# Side-chain replacements in a nanobody modelled against an EVE domain-containing protein

Target, an EVE domain-containing protein: MGINYWMFVESKQNSEITRKLDYSMFGVGTRYKRRAQRMKKNDRVIFYNRTIKSWTATATITEECFEDLSPVWEPKDNIDDFKYRVSLKPNHILKEDNYLNASKIGFRLEYVKKWIPEDWHLAFWDTLHLLPQKDFKLLEDVIKKYPSVKITS

Starting nanobody (VHH), numbered sequentially along the chain: EVQLVESGGGVVQPGGSLRLSCAASGFISFIGAAYWYRQAAGIERELIASINSAGRAGTVDSVKGRFTISRDNSENTMYLQMNSLRAEDTGLYYCTANISRRGSSRSDSTQYWGQGTLVTVSS

In silico complex, binder last:
């Protein structure tokens, strides 16, 4: 019955593609198959742009992991095939000027406590992370202080 | 066997409209995510639009506001409504979708591609 809270990490290039597709899906490569298969309908997600070190949007999973090789995102080093995908409904999409930079709030997250202080940004290295509920709620509360880009149903 | 077939392409004047269809046939239990791509002469195939299994759609910037993707799951058909057509929209339009065959689970889907339908925008 519990809901999981996930963080999806993207390069700048792929974050822009996901934004153009209205945050309707996310994909990870075969390296993350086991993690991706744990995602369930109604789990919550937050998007992080690794390049600019900022959170960009929140969403809810509407369909569990499925396989799809349609070319959507740009592979990095030819090891990202983005085969394992979930369907999403965006909840909040920040305007680019309002992206939440990690330097402002990342140090407050329980998720980074396992890292040495000078290295805490490495906690966001992987593409797919399971977050503590407390961290997700903290980030989403801050995000909700800004208007969302219009979301069509 | 499962097949995707595009239709609705043709010749149209600038500013005109076309509606493309992509019909899935065969023993189908579930259609997952679906997409439209286009390919102009001498250019790589490009993503135009996507729609997930719940009907949430996205379009790339070059066609935003002019093209709308939709689906009718009861008819196993996906659509691309193209308005305000321009010469640069000329090309071969392909649909693709992830489809689960009857007797398979939704997580055991296969990607299918149509053969394409030609759109020509010329005066």
């Amino acid at each position: 019955m519990g809901i999981n809270y996930w963080m999806f990490v993207e390069s700048k290039q792929n974050s822009e593609i996901t934004r153009k597709l209205d945050y309707s899906m996310f994909g990870v490569g075969t390296r993350y198959k086991r993690r991706a298969q744990r995602m369930k309908k109604n789990d919550r997600v937050i998007f992080y742009n690794r390049t600019i070190k900022s959170w960009t949007a929140t969403a809810t999973i509407t369909e569990e992991c499925f396989e799809d090789l349609s070319p959507v995102w740009e592979p990095k080093d030819n090891i990202d095939d983005f085969k394992y995908r979930v369907s999403l409904k965006p909840n909040h999409i920040l305007k680019e000027d309002n992206y939440l930079n990690a330097s402002k709030i990342g140090f407050r997250l329980e998720y980074v406590k396992k890292w040495i202080p000078e290295d805490w940004h490495l906690a966001f290295w992987d593409t797919l992370h399971l977050l503590p509920q407390k961290d997700f709620k903290l980030l989403e509360d801050v995000i909700k202080k800004y208007p969302s880009v219009k979301i069509t149903s | 066997e499962v097949q995707l077939v595009e239709s609705g392409g043709g010749v149209v004047q600038p500013g005109g409209s076309l509606r493309l269809s992509c019909a899935a046939s065969g023993f189908i239990s579930f259609i997952g995510a679906a997409y439209w791509y286009r390919q102009a002469a001498g250019i790589e195939r490009e993503l135009i639009a996507s729609i997930n299994s719940a009907g949430r759609a996205g379009t790339v910037d070059s066609v935003k506001g002019r093209f709308t993707i939709s689906r009718d799951n009861s008819e196993n058909t996906m659509y691309l409504q193209m308005n305000s057509l321009r010469a640069e929209d000329t090309g071969l339009y392909y649909c693709t979708a992830n489809i689960s065959r009857r007797g398979s689970s939704r997580s055991d889907s296969t990607q299918y591609w149509g053969q394409g339908t030609l759109v020509t925008v010329s005066s």

All structures and effects reported here came from computational prediction, not from measurement.

(1) The replacement p.Ser50Asp was made in CDR2 of the starting binder, which had no reliable pose from which to read contacts. This mutant was predicted to engage the target less strongly than the start, which remained the working design. Its own pose was also uncertain, so no contact explained the decline.

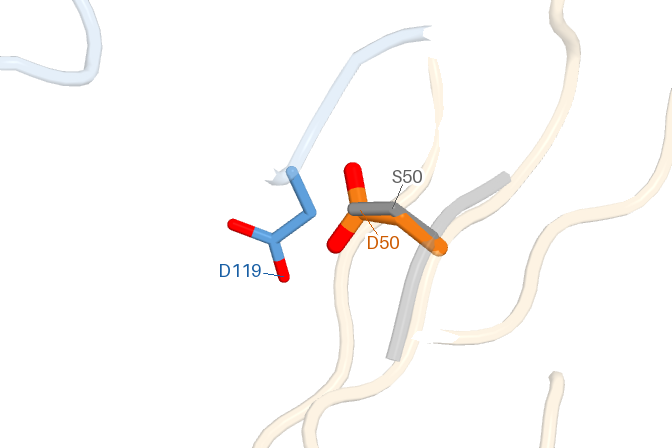
Binder p.Ser50Asp near target Asp119, with the earlier binder superposed on the new pose, the old side chain gray, the new one orange and the target blue. Throughout, dashed lines are the polar contacts of just the one model drawn; the text counts only contacts that most of the models share.

(2) In p.Gly58Gln, a CDR2 glycine with no assignable partners received a polar side chain. The binder bearing it was modelled as engaging the target less tightly than the working design. It could not be placed with confidence, and Gly58 was retained.

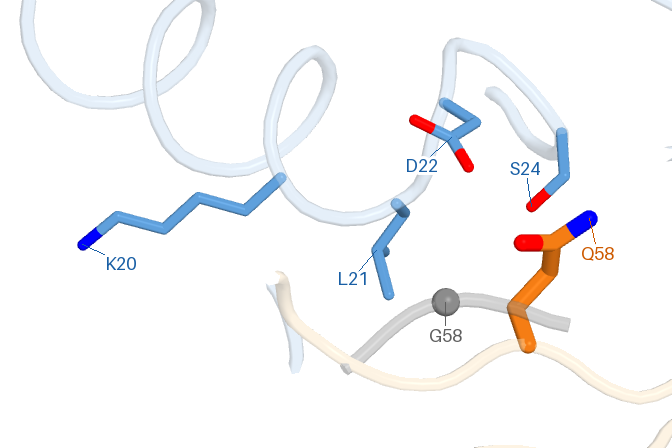
Binder p.Gly58Gln with target Lys20, Leu21, Asp22 and Ser24.

(3) The replacement p.Ser53Ala removed a CDR2 hydroxyl whose contacts were likewise unknown. The binder was now expected to bind less readily. Its placement stayed unresolved, leaving the cause open, and Ser53 was kept.

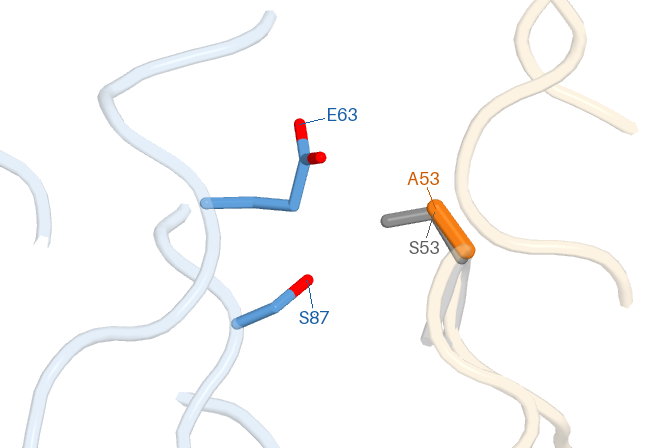
Binder p.Ser53Ala with target Glu63 and Ser87.

(4) The mutant p.Phe30Leu + p.Asn52Ser shortened one side chain in CDR1 and one in CDR2, neither with established contacts. In the prediction, it appeared to bind less tightly than the working design and was set aside. No dependable pose emerged, and the two effects could not be separated.

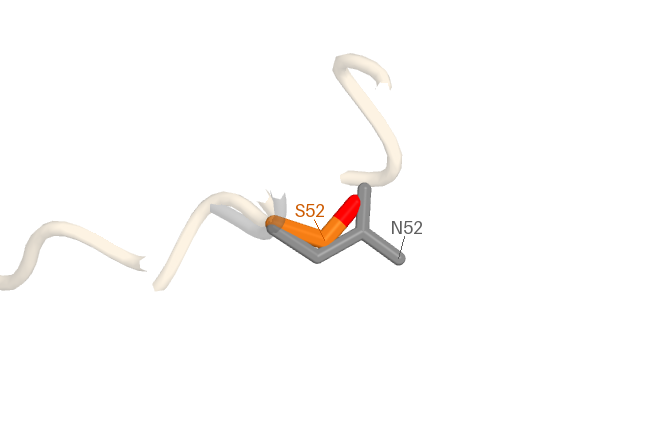
Binder p.Asn52Ser, with the earlier binder superposed on the new pose and no target residue near enough to draw.

(5) In p.Ala33Asn, a CDR1 alanine without defined partners acquired an amide. Computed binding came out far stronger, and this mutant became the working design. Binder Asn33 lay against target Met25 and Phe66 and hydrogen-bonded to target Asp68 and Ser87. A short amide can both donate and accept hydrogen bonds, and this one probably anchored the binder by linking a target loop and strand.

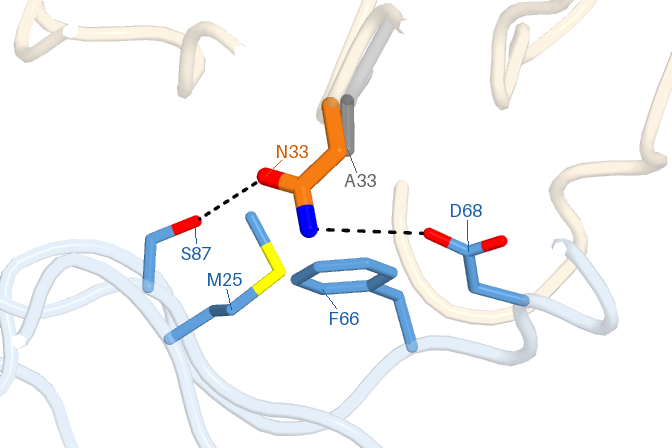
Binder p.Ala33Asn with target Met25, Phe66, Asp68 and Ser87.

(6) The replacement p.Gly58Trp put an indole where the glycine had grazed Lys20 and Leu21 of a target helix. Per the model, binding moved sharply downward, and the replacement was dropped. The binder no longer had a reliable pose. Since glutamine had also fared worse, this position may have lacked room for a large side chain or required glycine's backbone flexibility.

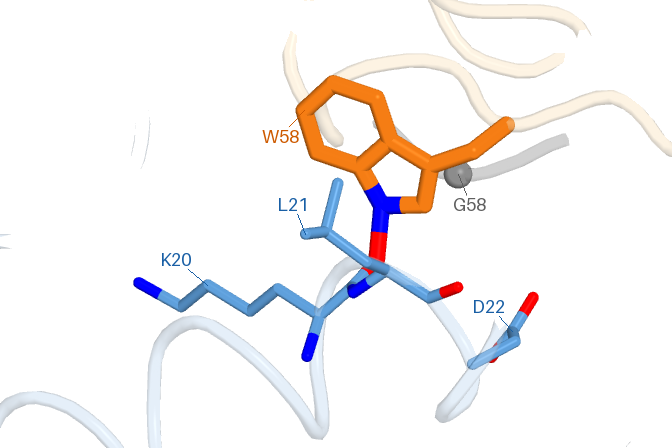
Binder p.Gly58Trp with target Lys20, Leu21 and Asp22.

(7) The mutant p.Arg56Asn altered a CDR2 arginine that rested against target Asp22, Ser24 and Pro90, forming a salt bridge to Asp22 and a hydrogen bond to the target's Thr152 backbone. It was predicted to engage the target about as strongly as the working design, which kept Arg56. Binder Asn56 contacted target Lys89 instead, and binder Ala54 reached target Thr62. Either these contacts compensated, or the arginine's polar bonds had contributed little.

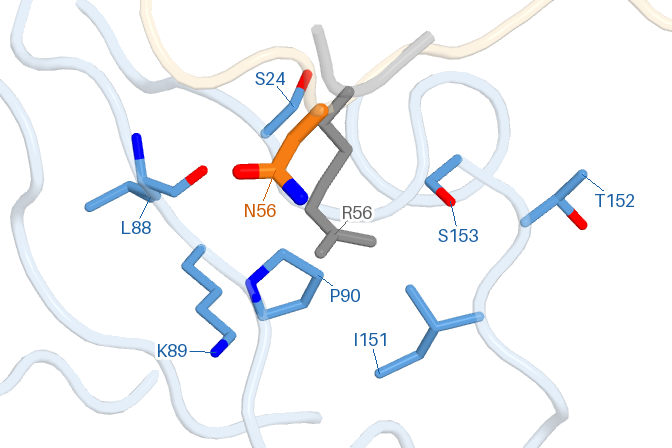
Binder p.Arg56Asn with target Ser24, Leu88, Lys89, Pro90 and Ile151 to Ser153.

(8) In p.Ser109Arg, a CDR3 serine in marginal contact with target Phe66 and Glu67 became long and positively charged. The resulting binder was modelled as engaging the target more tightly and was carried forward. Arg109 formed a salt bridge with target Glu63 and lay against target Phe66. Binder Ser53 gained a hydrogen bond to Glu63, while binder Asn33 lost its bond to target Ser87. Arginine's reach plausibly let it serve both the acidic strand residue and the aromatic loop residue.

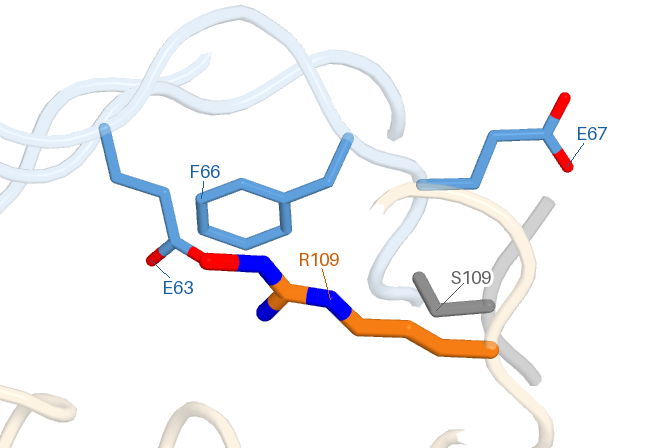
Binder p.Ser109Arg with target Glu63, Phe66 and Glu67.

(9) The replacement p.Arg109Thr exchanged that partner of target Glu63 and Phe66 for a short, branched residue. The binder was now expected to bind less readily, so Arg109 stayed. Thr109 hydrogen-bonded to the target's Glu67 backbone, but binder Asn98 lost its own bond to that backbone, and binder Ser53 lost its bond to Glu63. The new interaction apparently did not repay these losses and that of the salt bridge.

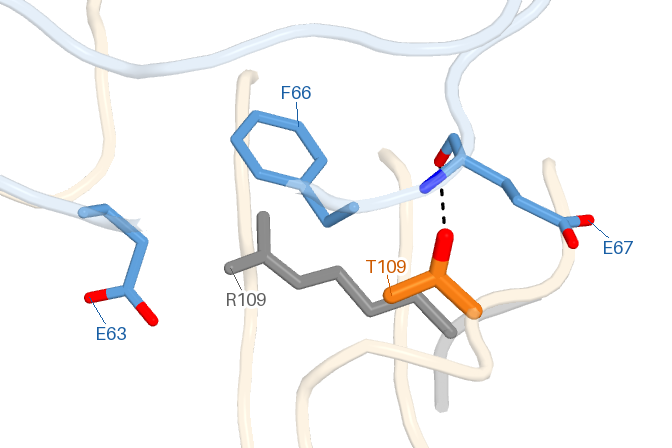
Binder p.Arg109Thr with target Glu63, Phe66 and Glu67.

(10) The mutant p.Ser107Asn changed a CDR3 serine that only skimmed the target loop at Cys65, Phe66 and Glu67. In the prediction, it appeared to bind about as tightly as the working design and was not adopted. Asn107 made similarly faint contact with target Glu64 and Cys65, suggesting a peripheral position where either small polar residue would do.

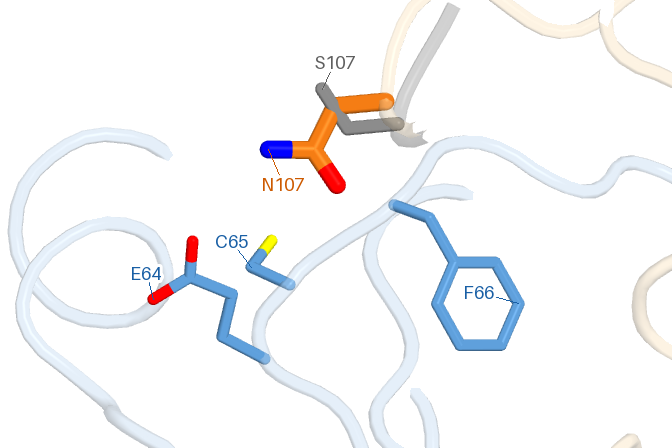
Binder p.Ser107Asn with target Glu64, Cys65 and Phe66.

(11) In p.Gly55Met, a flexible hydrophobic side chain was added at a CDR2 position with no persistent target contact. Computed binding came out stronger, and Met55 joined the working design. The methionine had no stable partner either, but binder Asn33 regained its hydrogen bond to target Ser87, and binder Ala54 met target Thr62. The benefit was presumably indirect, perhaps because replacing glycine restricted the loop's conformations.

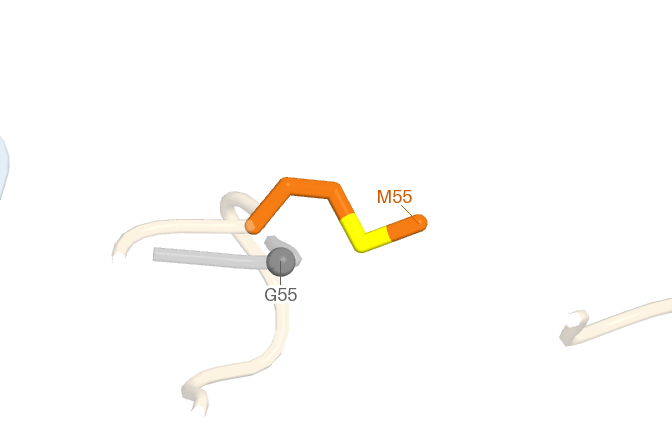
Binder p.Gly55Met, with no target residue near enough to draw.

(12) The replacement p.Arg109Ser restored the starting residue in place of the arginine that paired with target Glu63 and leaned on target Phe66. Per the model, binding moved steeply downward, and Arg109 was retained. Ser109 merely brushed target Phe66 and Glu67, and binder Ser53 lost its bond to Glu63. Binder Arg106 took up a salt bridge with Glu63, and binder Asn52 contacted target Ser87, without making up the deficit. Together with the threonine mutant, this suggested that arginine's placement and packing at position 109 mattered along with its charge.

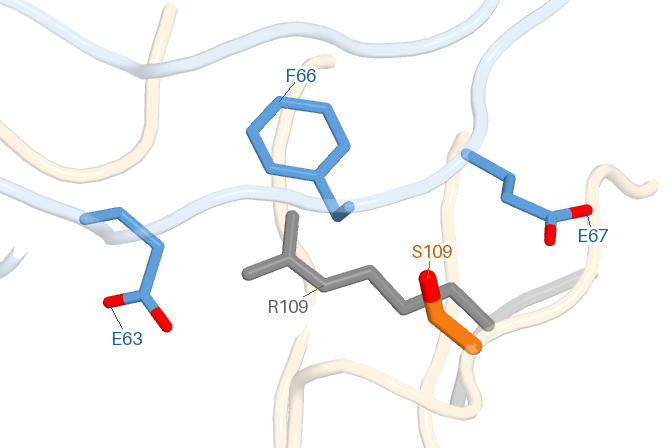
Binder p.Arg109Ser with target Glu63, Phe66 and Glu67.

(13) The mutant p.Ala54Gly + p.Arg56Ile changed two CDR2 residues. Ala54 had touched target Thr62, while Arg56 had contacted target Asp22, Ser24, Lys89 and Pro90, with its salt bridge to Asp22 and hydrogen bond to the Thr152 backbone. This variant was predicted to engage the target more strongly, and both replacements were kept. Gly54 made no lasting contact, whereas Ile56 sat against Asp22, Ser24 and Pro90 without the polar bonds. A compact nonpolar side chain may have suited the surface around the proline, although this mutant alone could not apportion the gain.

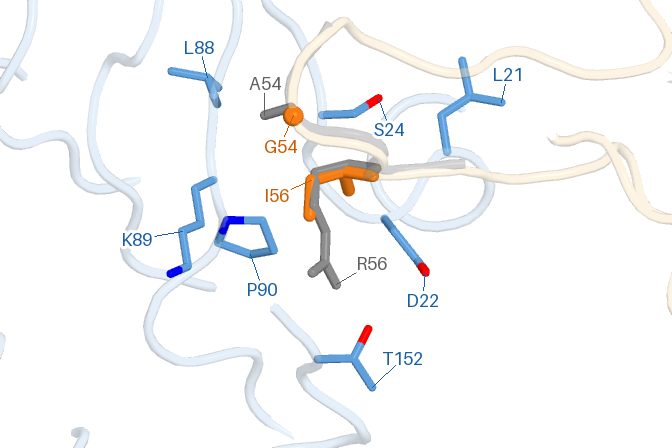
Binder p.Ala54Gly + p.Arg56Ile with target Leu21, Asp22, Ser24, Leu88, Lys89, Pro90 and Thr152.

(14) In p.Ile56Val, the side chain facing target Asp22, Ser24 and Pro90 was shortened by one carbon. This binder was modelled as engaging the target about as tightly as the working design, which kept Ile56. Valine preserved the same contacts, so either branched hydrophobic residue seemed sufficient to cover the patch.

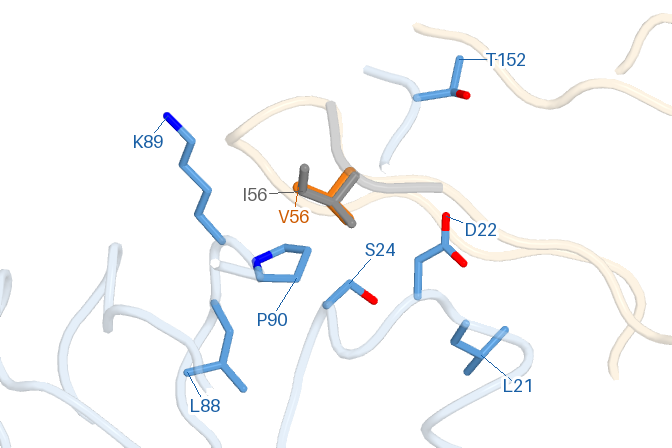
Binder p.Ile56Val with target Leu21, Asp22, Ser24, Leu88, Lys89, Pro90 and Thr152.

(15) The replacement p.Gly54Ala returned a methyl group to a position then lacking a steady partner. The binder was expected to bind much as before, and Gly54 remained. Ala54 recovered its contact with target Thr62 to no evident benefit. This pointed to p.Arg56Ile as the likely source of the gain in mutant 13.

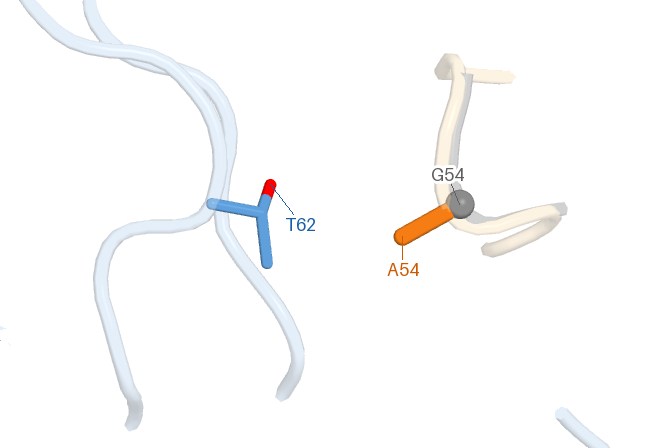
Binder p.Gly54Ala with target Thr62.

(16) The mutant p.Asn52Gly removed a CDR2 amide that hydrogen-bonded to the target backbone at Ser24 and Leu88. In the prediction, it appeared to bind far less tightly and was discarded. No trustworthy pose remained. Asn52 had probably fixed CDR2 across two target segments distant in sequence. The decline in mutant 4, with serine here, agreed with this reading, though position 30 had also changed there.

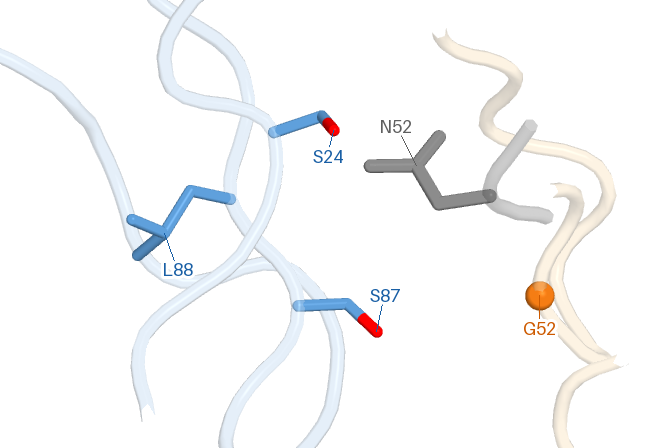
Binder p.Asn52Gly with target Ser24, Ser87 and Leu88.

(17) In p.Ser50Ile, a small CDR2 residue lying against target Leu21 became larger and hydrophobic. Computed binding came out far weaker than for the working design, and Ser50 was kept. Ile50 contacted target Met25 as well as Leu21, but binder Asn98 lost its packing against target Asp68. The added bulk may have shifted how the binder sat. As aspartate had also fared worse, the site seemed to prefer a small, uncharged residue.

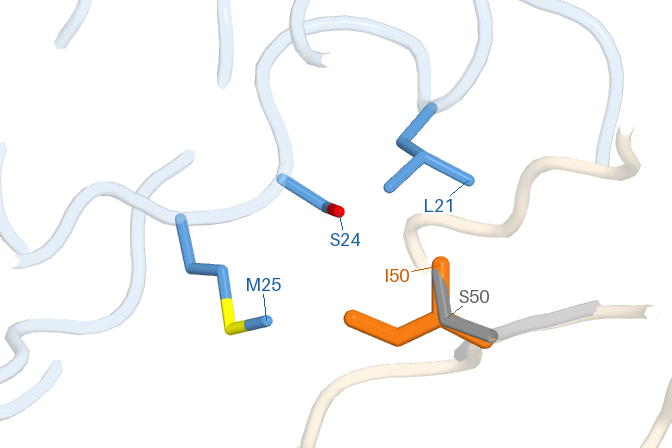
Binder p.Ser50Ile with target Leu21, Ser24 and Met25.

The best design overall was mutant 13, which differed from the start by p.Ala33Asn + p.Ala54Gly + p.Gly55Met + p.Arg56Ile + p.Ser109Arg. Its interface was modelled with confidence, and its predicted binding was far stronger than that of the start.

Final sequence: EVQLVESGGGVVQPGGSLRLSCAASGFISFIGNAYWYRQAAGIERELIASINSGMIAGTVDSVKGRFTISRDNSENTMYLQMNSLRAEDTGLYYCTANISRRGSSRSDRTQYWGQGTLVTVSS

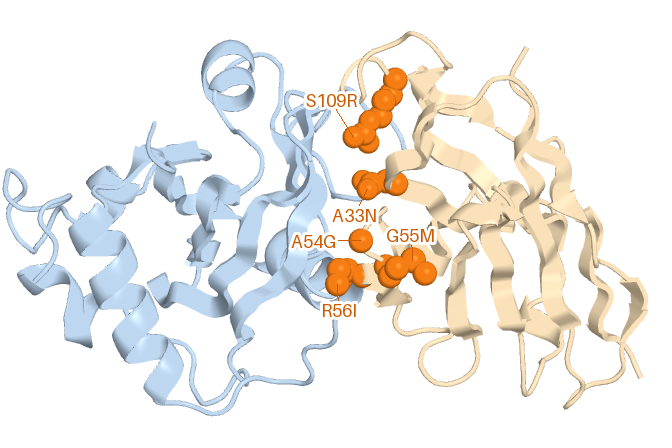
The final complex, with the target pale blue, the binder pale orange and side chains differing from the start as orange spheres.

The predictions favored a binder with short amides at positions 33 and 52, the first packing against target Phe66 and bonding to Ser87, the second bonding to the target backbone at Ser24 and Leu88. They also favored arginine at binder position 109, spanning target Glu63 and Phe66, with binder Ser53 bonding to the same glutamate. Elsewhere in CDR2, they preferred serine at 50, glycine at 58, isoleucine or valine at 56, and methionine over glycine at 55. Positions 54 and 107 tolerated the alternatives tried.

Other binder residues contributed to the modelled interface but were not tested individually. Tyr35 lay against target Met25, Asp68, Ser70 and Val72 and hydrogen-bonded to Asp68 and Arg85. Binder Tyr37, Leu47, Asn98 and Gln111 lined the target loop from Glu67 to Val72, binder Phe30 met target Glu63, and binder Asp61 formed a salt bridge with target Lys20. The predictions argued against bulk or negative charge at binder position 50, large side chains at 58, and shortening the residues at 33, 52, 53 or 109.